# Designing a minibinder for a formaldehyde-activating enzyme family protein

The target is a bacterial protein of the glutathione-dependent formaldehyde-activating enzyme family.

Target sequence: MNTPFSGGCSCGAIRYTCSAKPLFSWNCHCRDCQRASGSAYCPVMYVSKGALTISGPEPRYASLHAESGRKVSRGLCAACGSNLFILADLVPDMQGVWAGSLDDPEIFWPQINVWTRSAPAWSRFDRSIECLDTAPDEQRFNALLQEALDL

Starting binder sequence: GKNKGHISIANMLANVIILAIKKLLKLMKGKSKRFKELMDRLKAAGDDREKQKKVARELAEALESYKYKTAEQRRVADKALDFIHRNFLM

Predicted structure:
Amino acid sequence: MNTPFSGGCSCGAIRYTCSAKPLFSWNCHCRDCQRASGSAYCPVMYVSKGALTISGPEPRYASLHAESGRKVSRGLCAACGSNLFILADLVPDMQGVWAGSLDDPEIFWPQINVWTRSAPAWSRFDRSIECLDTAPDEQRFNALLQEALDL
Amino acid sequence: GKNKGHISIANMLANVIILAIKKLLKLMKGKSKRFKELMDRLKAAGDDREKQKKVARELAEALESYKYKTAEQRRVADKALDFIHRNFLM
Repeated sequence: MNTPFSGGCSCGAIRYTCSAKPLFSWNCHCRDCQRASGSAYCPVMYVSKGALTISGPEPRYASLHAESGRKVSRGLCAACGSNLFILADLVPDMQGVWAGSLDDPEIFWPQINVWTRSAPAWSRFDRSIECLDTAPDEQRFNALLQEALDL
Repeated sequence: GKNKGHISIANMLANVIILAIKKLLKLMKGKSKRFKELMDRLKAAGDDREKQKKVARELAEALESYKYKTAEQRRVADKALDFIHRNFLM
């Protein structure tokens, strides 16, 4: 994957570039992601917040999942509504980037499917990519991090 | 004690460095007290981002100055150094 990579919202008001490869990427099939996107699942890349440069008006942040100490928010363009980002209070140094916002969508490559228990019967997705019923446990999550380092 | 899973998630970026330094120490057969000391200090920083950055700067200096004996040691060190620069020192 080449860096930097770039993306933005549908109307062009918000733009970003990212100077580092994603830490990990996945398809999330959970109900919150379905409702937030209006789609069967959310393809998302997670990057270091420090590698991301954003220009334009401030994104509007809306609750994706609320839990004490573990709030998850989506960042969207207030003008056109495009989903751009995901922020999680628990991991403040990381930022999710919705793959649909990429200038070149072909650079997205998910490592796993998470929450496939919630995938509706009409959803078709690449099942050759590892499928988890729910979220990864700590051991699997650490393995994703090791993959980011290519060790 | 605290839930170990929550601490690991909260320190994801630091954990990537810790995993890389652990691999480097294995390749060096544990022969560097400095890398072990710095790794232990990074673990002790917990989720304190400023302490993590301070230790990460010291780790970057150590990774740059060490005389590696094998290509595999150099490769792992270079990946850790690149990760630190891109994610902690930018």

All structures and binding outcomes here are computed predictions, not measurements.

## Binder helices 1 and 4 and their surroundings

R75L/R86L replaces two arginines in binder helix 4 with leucine. The starting design has no reliable placement on the target, so their contacts are unknown. The prediction is essentially no change from the starting design, which remains the running best. The variant's placement is also uncertain.

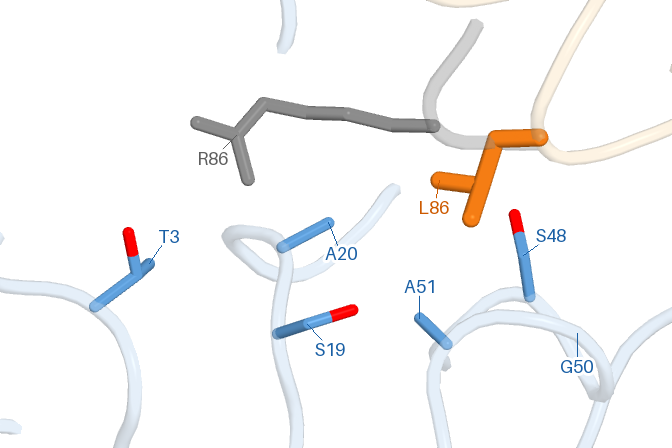
R86L near target Ser19, Ala20 and Ser48, with the old side chain gray, the new one orange and target residues blue. These views use one predicted model apiece and draw its polar contacts as dashes; the text goes by what most predictions agree on, which may be fewer bonds.

H6W/L13K/L19N puts tryptophan in the binder's N-terminal loop and makes two helix 1 leucines polar. It is expected to lower affinity and is dropped. Losing nonpolar surface may be the cost, but there are no dependable contacts to confirm this.

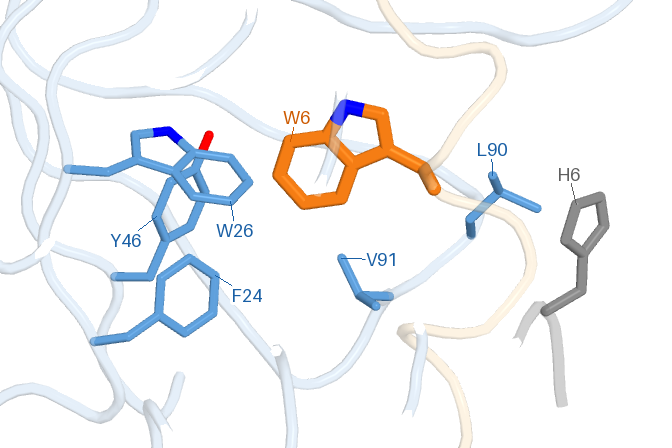
H6W near target Phe24, Trp26 and Tyr46, with the old binder overlaid on the new pose.

A10L/L13A moves a leucine about one turn along helix 1. In the model, the pair appears to be binding-neutral. The binder still finds no definite position, and the running best stands.

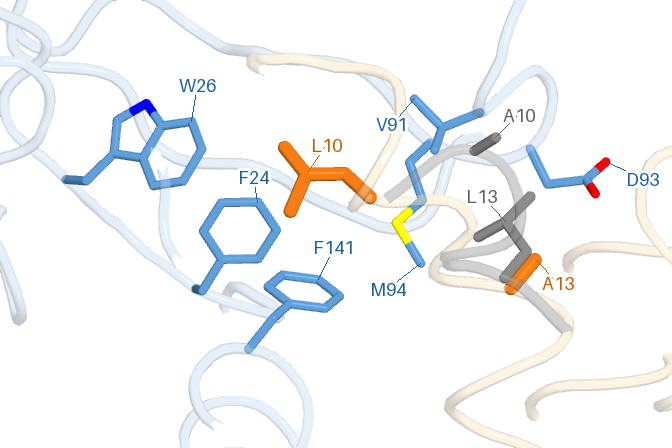
A10L/L13A near target Val91, Asp93 and Met94, with the old binder overlaid on the new pose.

Q52N/E64K/R86Q shortens an amide and reverses a charge in helix 3, and removes a charge from helix 4. Predicted binding is about equal to that of the running best. Placement stays unresolved, and the variant is set aside.

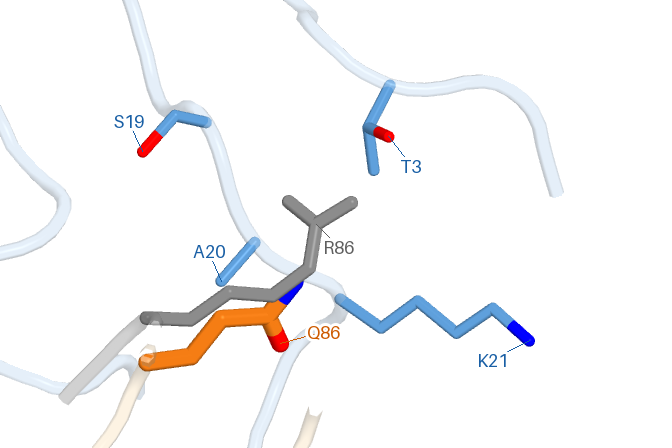
R86Q near target Ser19, Ala20 and Lys21.

V16Y/K79N enlarges a helix 1 valine and replaces a helix 4 lysine with a short amide. Incorporating it is predicted to reduce affinity, so it is dropped. The model is too uncertain to show why.

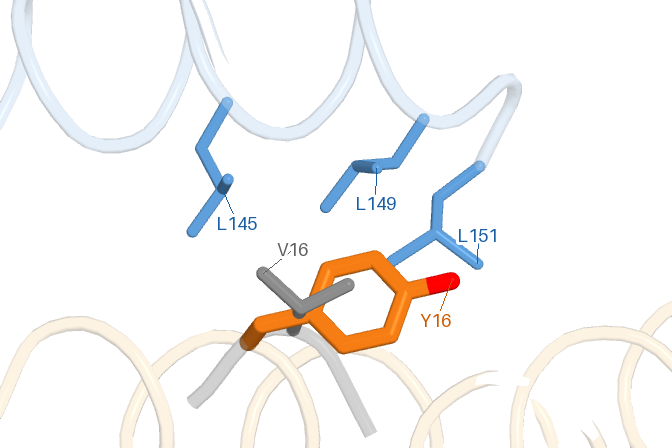
V16Y near target Leu145, Leu149 and Leu151.

I9M/L19N exchanges two branched helix 1 residues for flexible methionine and polar asparagine. Placed in the running best, it shifts predicted binding unfavorably and is not kept. Again, no trustworthy contacts explain the result.

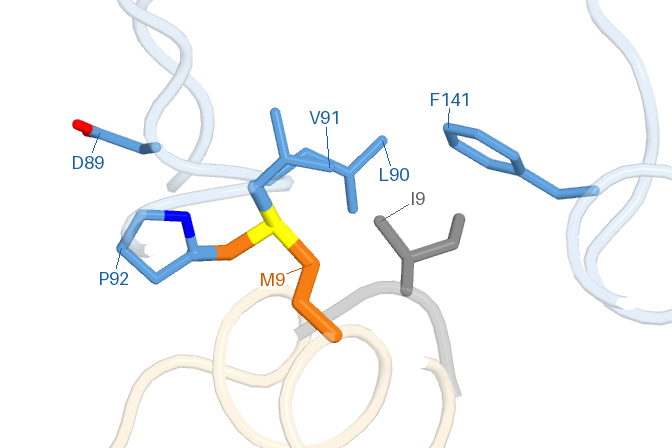
I9M near target Leu90, Val91 and Phe141.

I7P/R86Q puts proline in the N-terminal loop and revisits glutamine in helix 4, where neither old residue has established contacts. The prediction is an improvement, and the variant becomes the running best. The binder now has a defined position: its Pro7 rests against target Pro136 and Phe141, and its Gln86 against target Ala20. Proline may help by restricting the loop's motion. R86Q also appeared in a neutral variant, which points toward I7P, but neither mutation is tested alone.

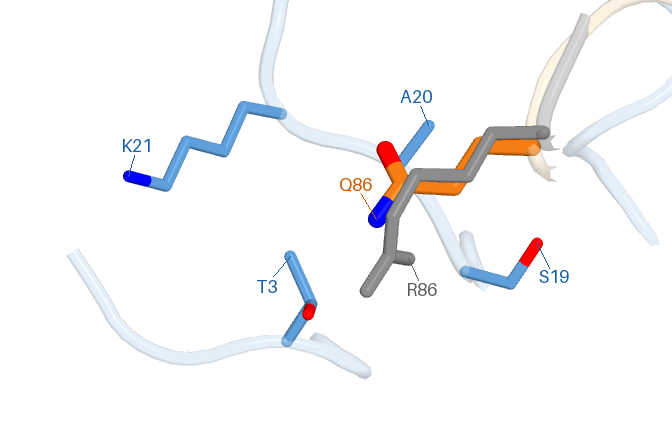
R86Q beside target Thr3, Ser19, Ala20 and Lys21.

## The face of helix 1

A10G/L19Y changes binder Ala10, which grazes target Leu90, Val91 and Asp93, and binder Leu19, which lies against target Asn142 and Gln146. It is expected to leave affinity about intact and is not adopted. Gly10 only brushes target Asp93, while Tyr19 reaches target Gln146, Leu149 and Leu151. The binder shifts, and its Met12 gains target Val91 but loses Phe24. Binder Ile9 leaves target Val91, and binder Asn87 loses a hydrogen bond to target Ser48. Gains and losses plausibly cancel.

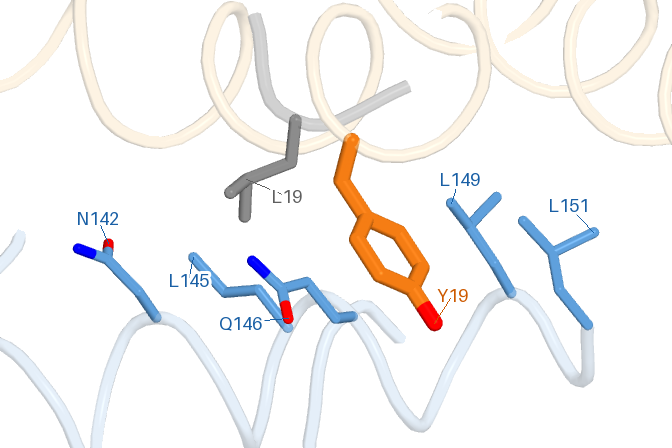
L19Y near target Gln146, Leu149 and Leu151.

I9M/M12V alters binder Ile9, which touches target Val91, and binder Met12, which contacts target Leu23, Phe24, Met94, Phe141 and Leu145. In the model, the pair appears to favor binding strongly, and it joins the running best. Met9 keeps target Val91 and adds Phe141, while Val12 retains target Met94, Phe141 and Leu145. A flexible methionine may fit this hydrophobic patch better from position 9. However, I9M fared worse alongside L19N, so context matters and the credit belongs to the pair.

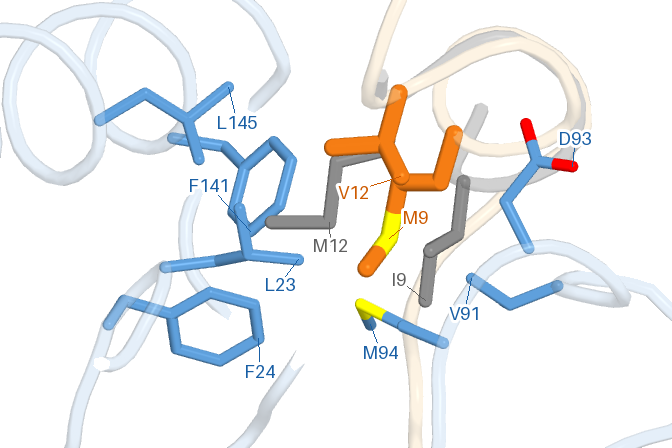
I9M/M12V near target Val91, Met94, Phe141 and Leu145.

## The terminal loops and the rim

N3W/N11K/M90H changes three binder residues with only glancing contacts: Asn3 with target Trp26, Asn11 with target Asp93, and Met90 with target Ser19 and Gly50. Predicted binding is far worse than that of the running best, which stays. Trp3 lies among target Phe24, Trp26, Ala88, Met94 and Phe141, His90 meets target Gly50, and Lys11 has no lasting partner. Binder Arg75 loses its salt bridge to target Asp150, a loss that may outweigh the added packing.

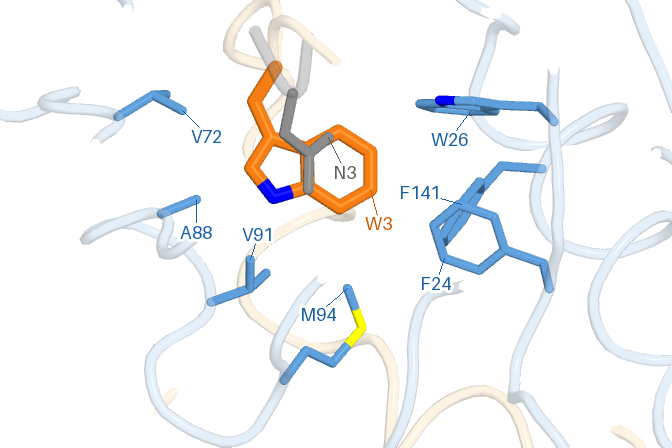
N3W near target Phe24, Trp26, Met94 and Phe141.

G5I/A20W/R49Y replaces binder Gly5, which has no stable contact, Ala20, which touches target Leu151, and Arg49, which forms a salt bridge with target Asp93. Incorporating it is predicted to reduce affinity sharply, and it is dropped. Ile5 reaches target Leu90, Trp20 still meets only target Leu151, and Tyr49 merely skims target Asp93. The binder moves, its Leu19 trades target Asn142 for Leu151, and its Lys23 and Arg75 lose hydrogen bonds to the target's C-terminal backbone. The added bulk probably fails to repay these lost polar interactions.

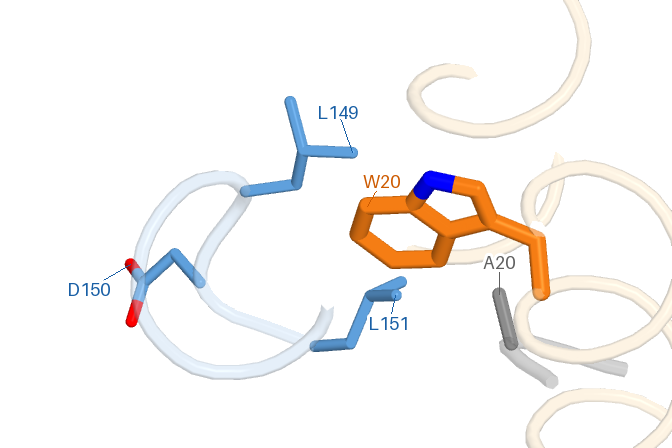
A20W near target Leu149, Asp150 and Leu151.

N3E/R75H changes binder Asn3, which brushes target Trp26, and binder Arg75, which holds target Asp150 through a salt bridge and a hydrogen bond to its backbone. Placed in the running best, it shifts computed binding unfavorably and is discarded. Glu3 finds no steady partner, and His75 hardly reaches target Asp150. Histidine, shorter and mostly uncharged, is probably a poor substitute here, although N3E may contribute.

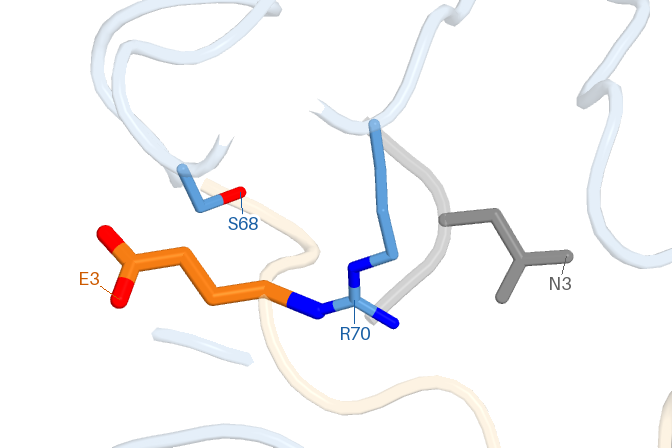
N3E near target Ser68 and Arg70, with the old binder overlaid on the new pose.

K2E/L19K reverses the charge of binder Lys2, which forms a salt bridge with target Asp32 and a hydrogen bond with target His65. It also replaces binder Leu19, which rests on target Asn142, Leu145 and Gln146. The prediction is a large regression, and the running best stands. The variant can no longer be placed reliably. Glu2 may repel target Asp32, and lysine may suit the leucine's packing site poorly.

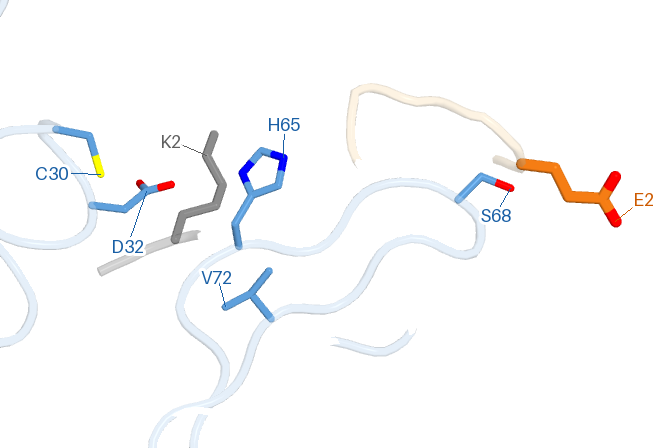
K2E near target Asp32 and His65, with the variant overlaid on the earlier pose.

## Around the target's C-terminal helix

V12R/N87H/M90V changes binder Val12, which sits against target Met94, Phe141 and Leu145. It also changes binder Asn87, which grazes target Ala20 and Ser48, and binder Met90, which grazes target Ser19 and Gly50. It is expected to raise affinity and becomes the running best.

Arg12 keeps target Phe141 and Leu145 while adding a salt bridge to target Glu138 and a hydrogen bond to target Asn142. Arginine seems suited to this boundary, since its aliphatic stem can cover nonpolar surface while its tip reaches polar partners. His87 settles against target Leu23, and Val90 against target Gly50. As the binder shifts, its Met9 gains target Asp93, Met94 and Leu145, while its Leu19 leaves target Asn142 and its Ala20 leaves target Leu151. The three mutations' contributions cannot be separated.

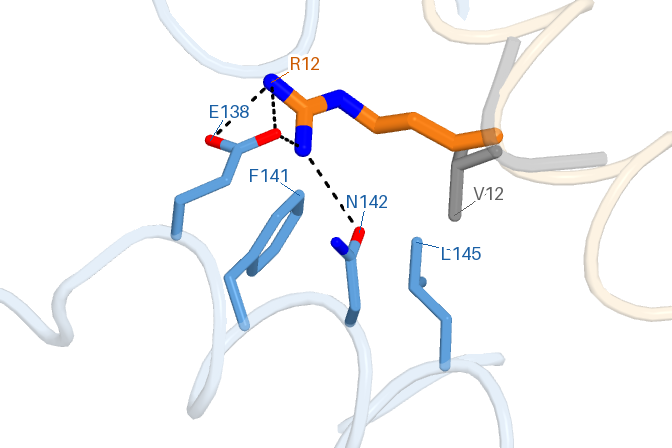
V12R near target Glu138, Phe141, Asn142 and Leu145, with the old binder overlaid on the new pose.

K23F/K26R replaces binder Lys23, in light contact with target Leu151, and binder Lys26, which has no regular partner. In the model, the pair appears to disfavor binding strongly and is dropped. Neither new side chain adds a contact. Elsewhere, binder Met9 gains target Val91, and binder Gln86 loses a hydrogen bond to the backbone of target Lys21. These changes do not readily explain so large a decline.

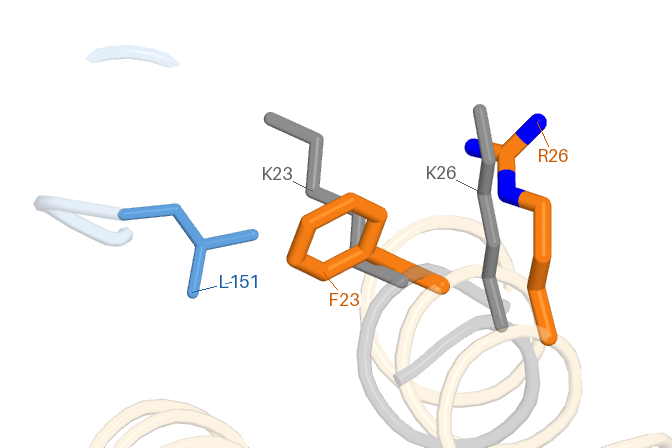
K23F/K26R near target Leu151.

L19N/K26R/D82E changes binder Leu19, which lies against target Gln146, and binder Lys26 and Asp82, which lack persistent target contacts. Predicted binding is worse than that of the running best, so it is not kept. Asn19 touches and hydrogen-bonds to target Gln146, Glu82 forms a salt bridge with target Lys21, and Arg26 stays free. Binder Arg49 pairs with target Asp93, binder Met9 trades that aspartate for target Val91, and binder Ala20 loses target Leu149. Exposed polar pairs compete with water and may not compensate for lost hydrophobic packing.

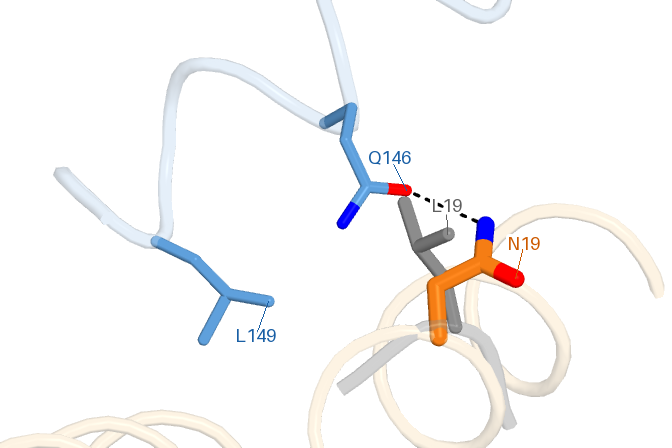
L19N near target Gln146 and Leu149.

## The interface as a whole

The best design carries I7P/I9M/M12R/R86Q/N87H/M90V. It has a confidently modelled interface and is predicted to bind far better than the starting design.

Final binder sequence: GKNKGHPSMANRLANVIILAIKKLLKLMKGKSKRFKELMDRLKAAGDDREKQKKVARELAEALESYKYKTAEQRRVADKALDFIHQHFLV

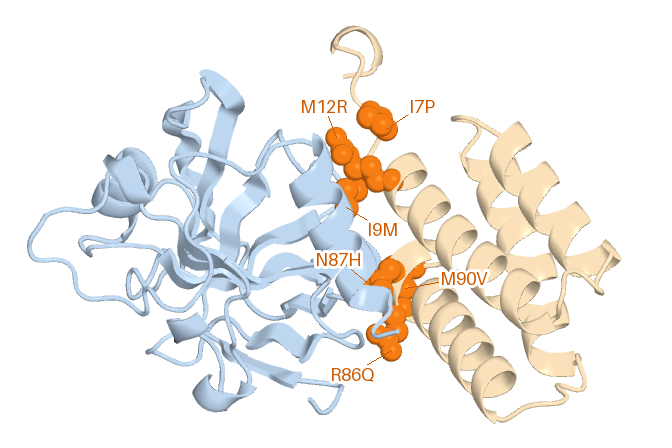
The final complex, with the target pale blue, the binder pale orange and side chains that differ from the start as orange spheres.

The predictions favor a binder whose helix 1 covers target Met94, Phe141, Leu145 and Leu149 with nonpolar side chains, here Met9, Val16 and Ala20. At the polar border, binder His6 and Arg12 engage target Glu138, with proline at binder position 7 possibly steadying the loop.

They also favor nonpolar or aromatic side chains on the neighboring surface: binder Leu13, Phe83 and His87 meet target Leu23, binder Val76 meets target Leu151, and binder Val90 meets target Gly50. Helix 4 supplies a hydrogen-bonding amide, Gln86, for the backbone of target Lys21, and a positive charge for target Asp150, earlier Arg75 and finally Lys79.

The predictions disfavor variants with asparagine or lysine at binder position 19, where tyrosine appears tolerated. They also disfavor those that give up salt bridges to the target's aspartates or add large aromatics at binder positions 3, 20 or 23. Each caution rests on combined mutations, and added contacts alone do not ensure better predicted binding.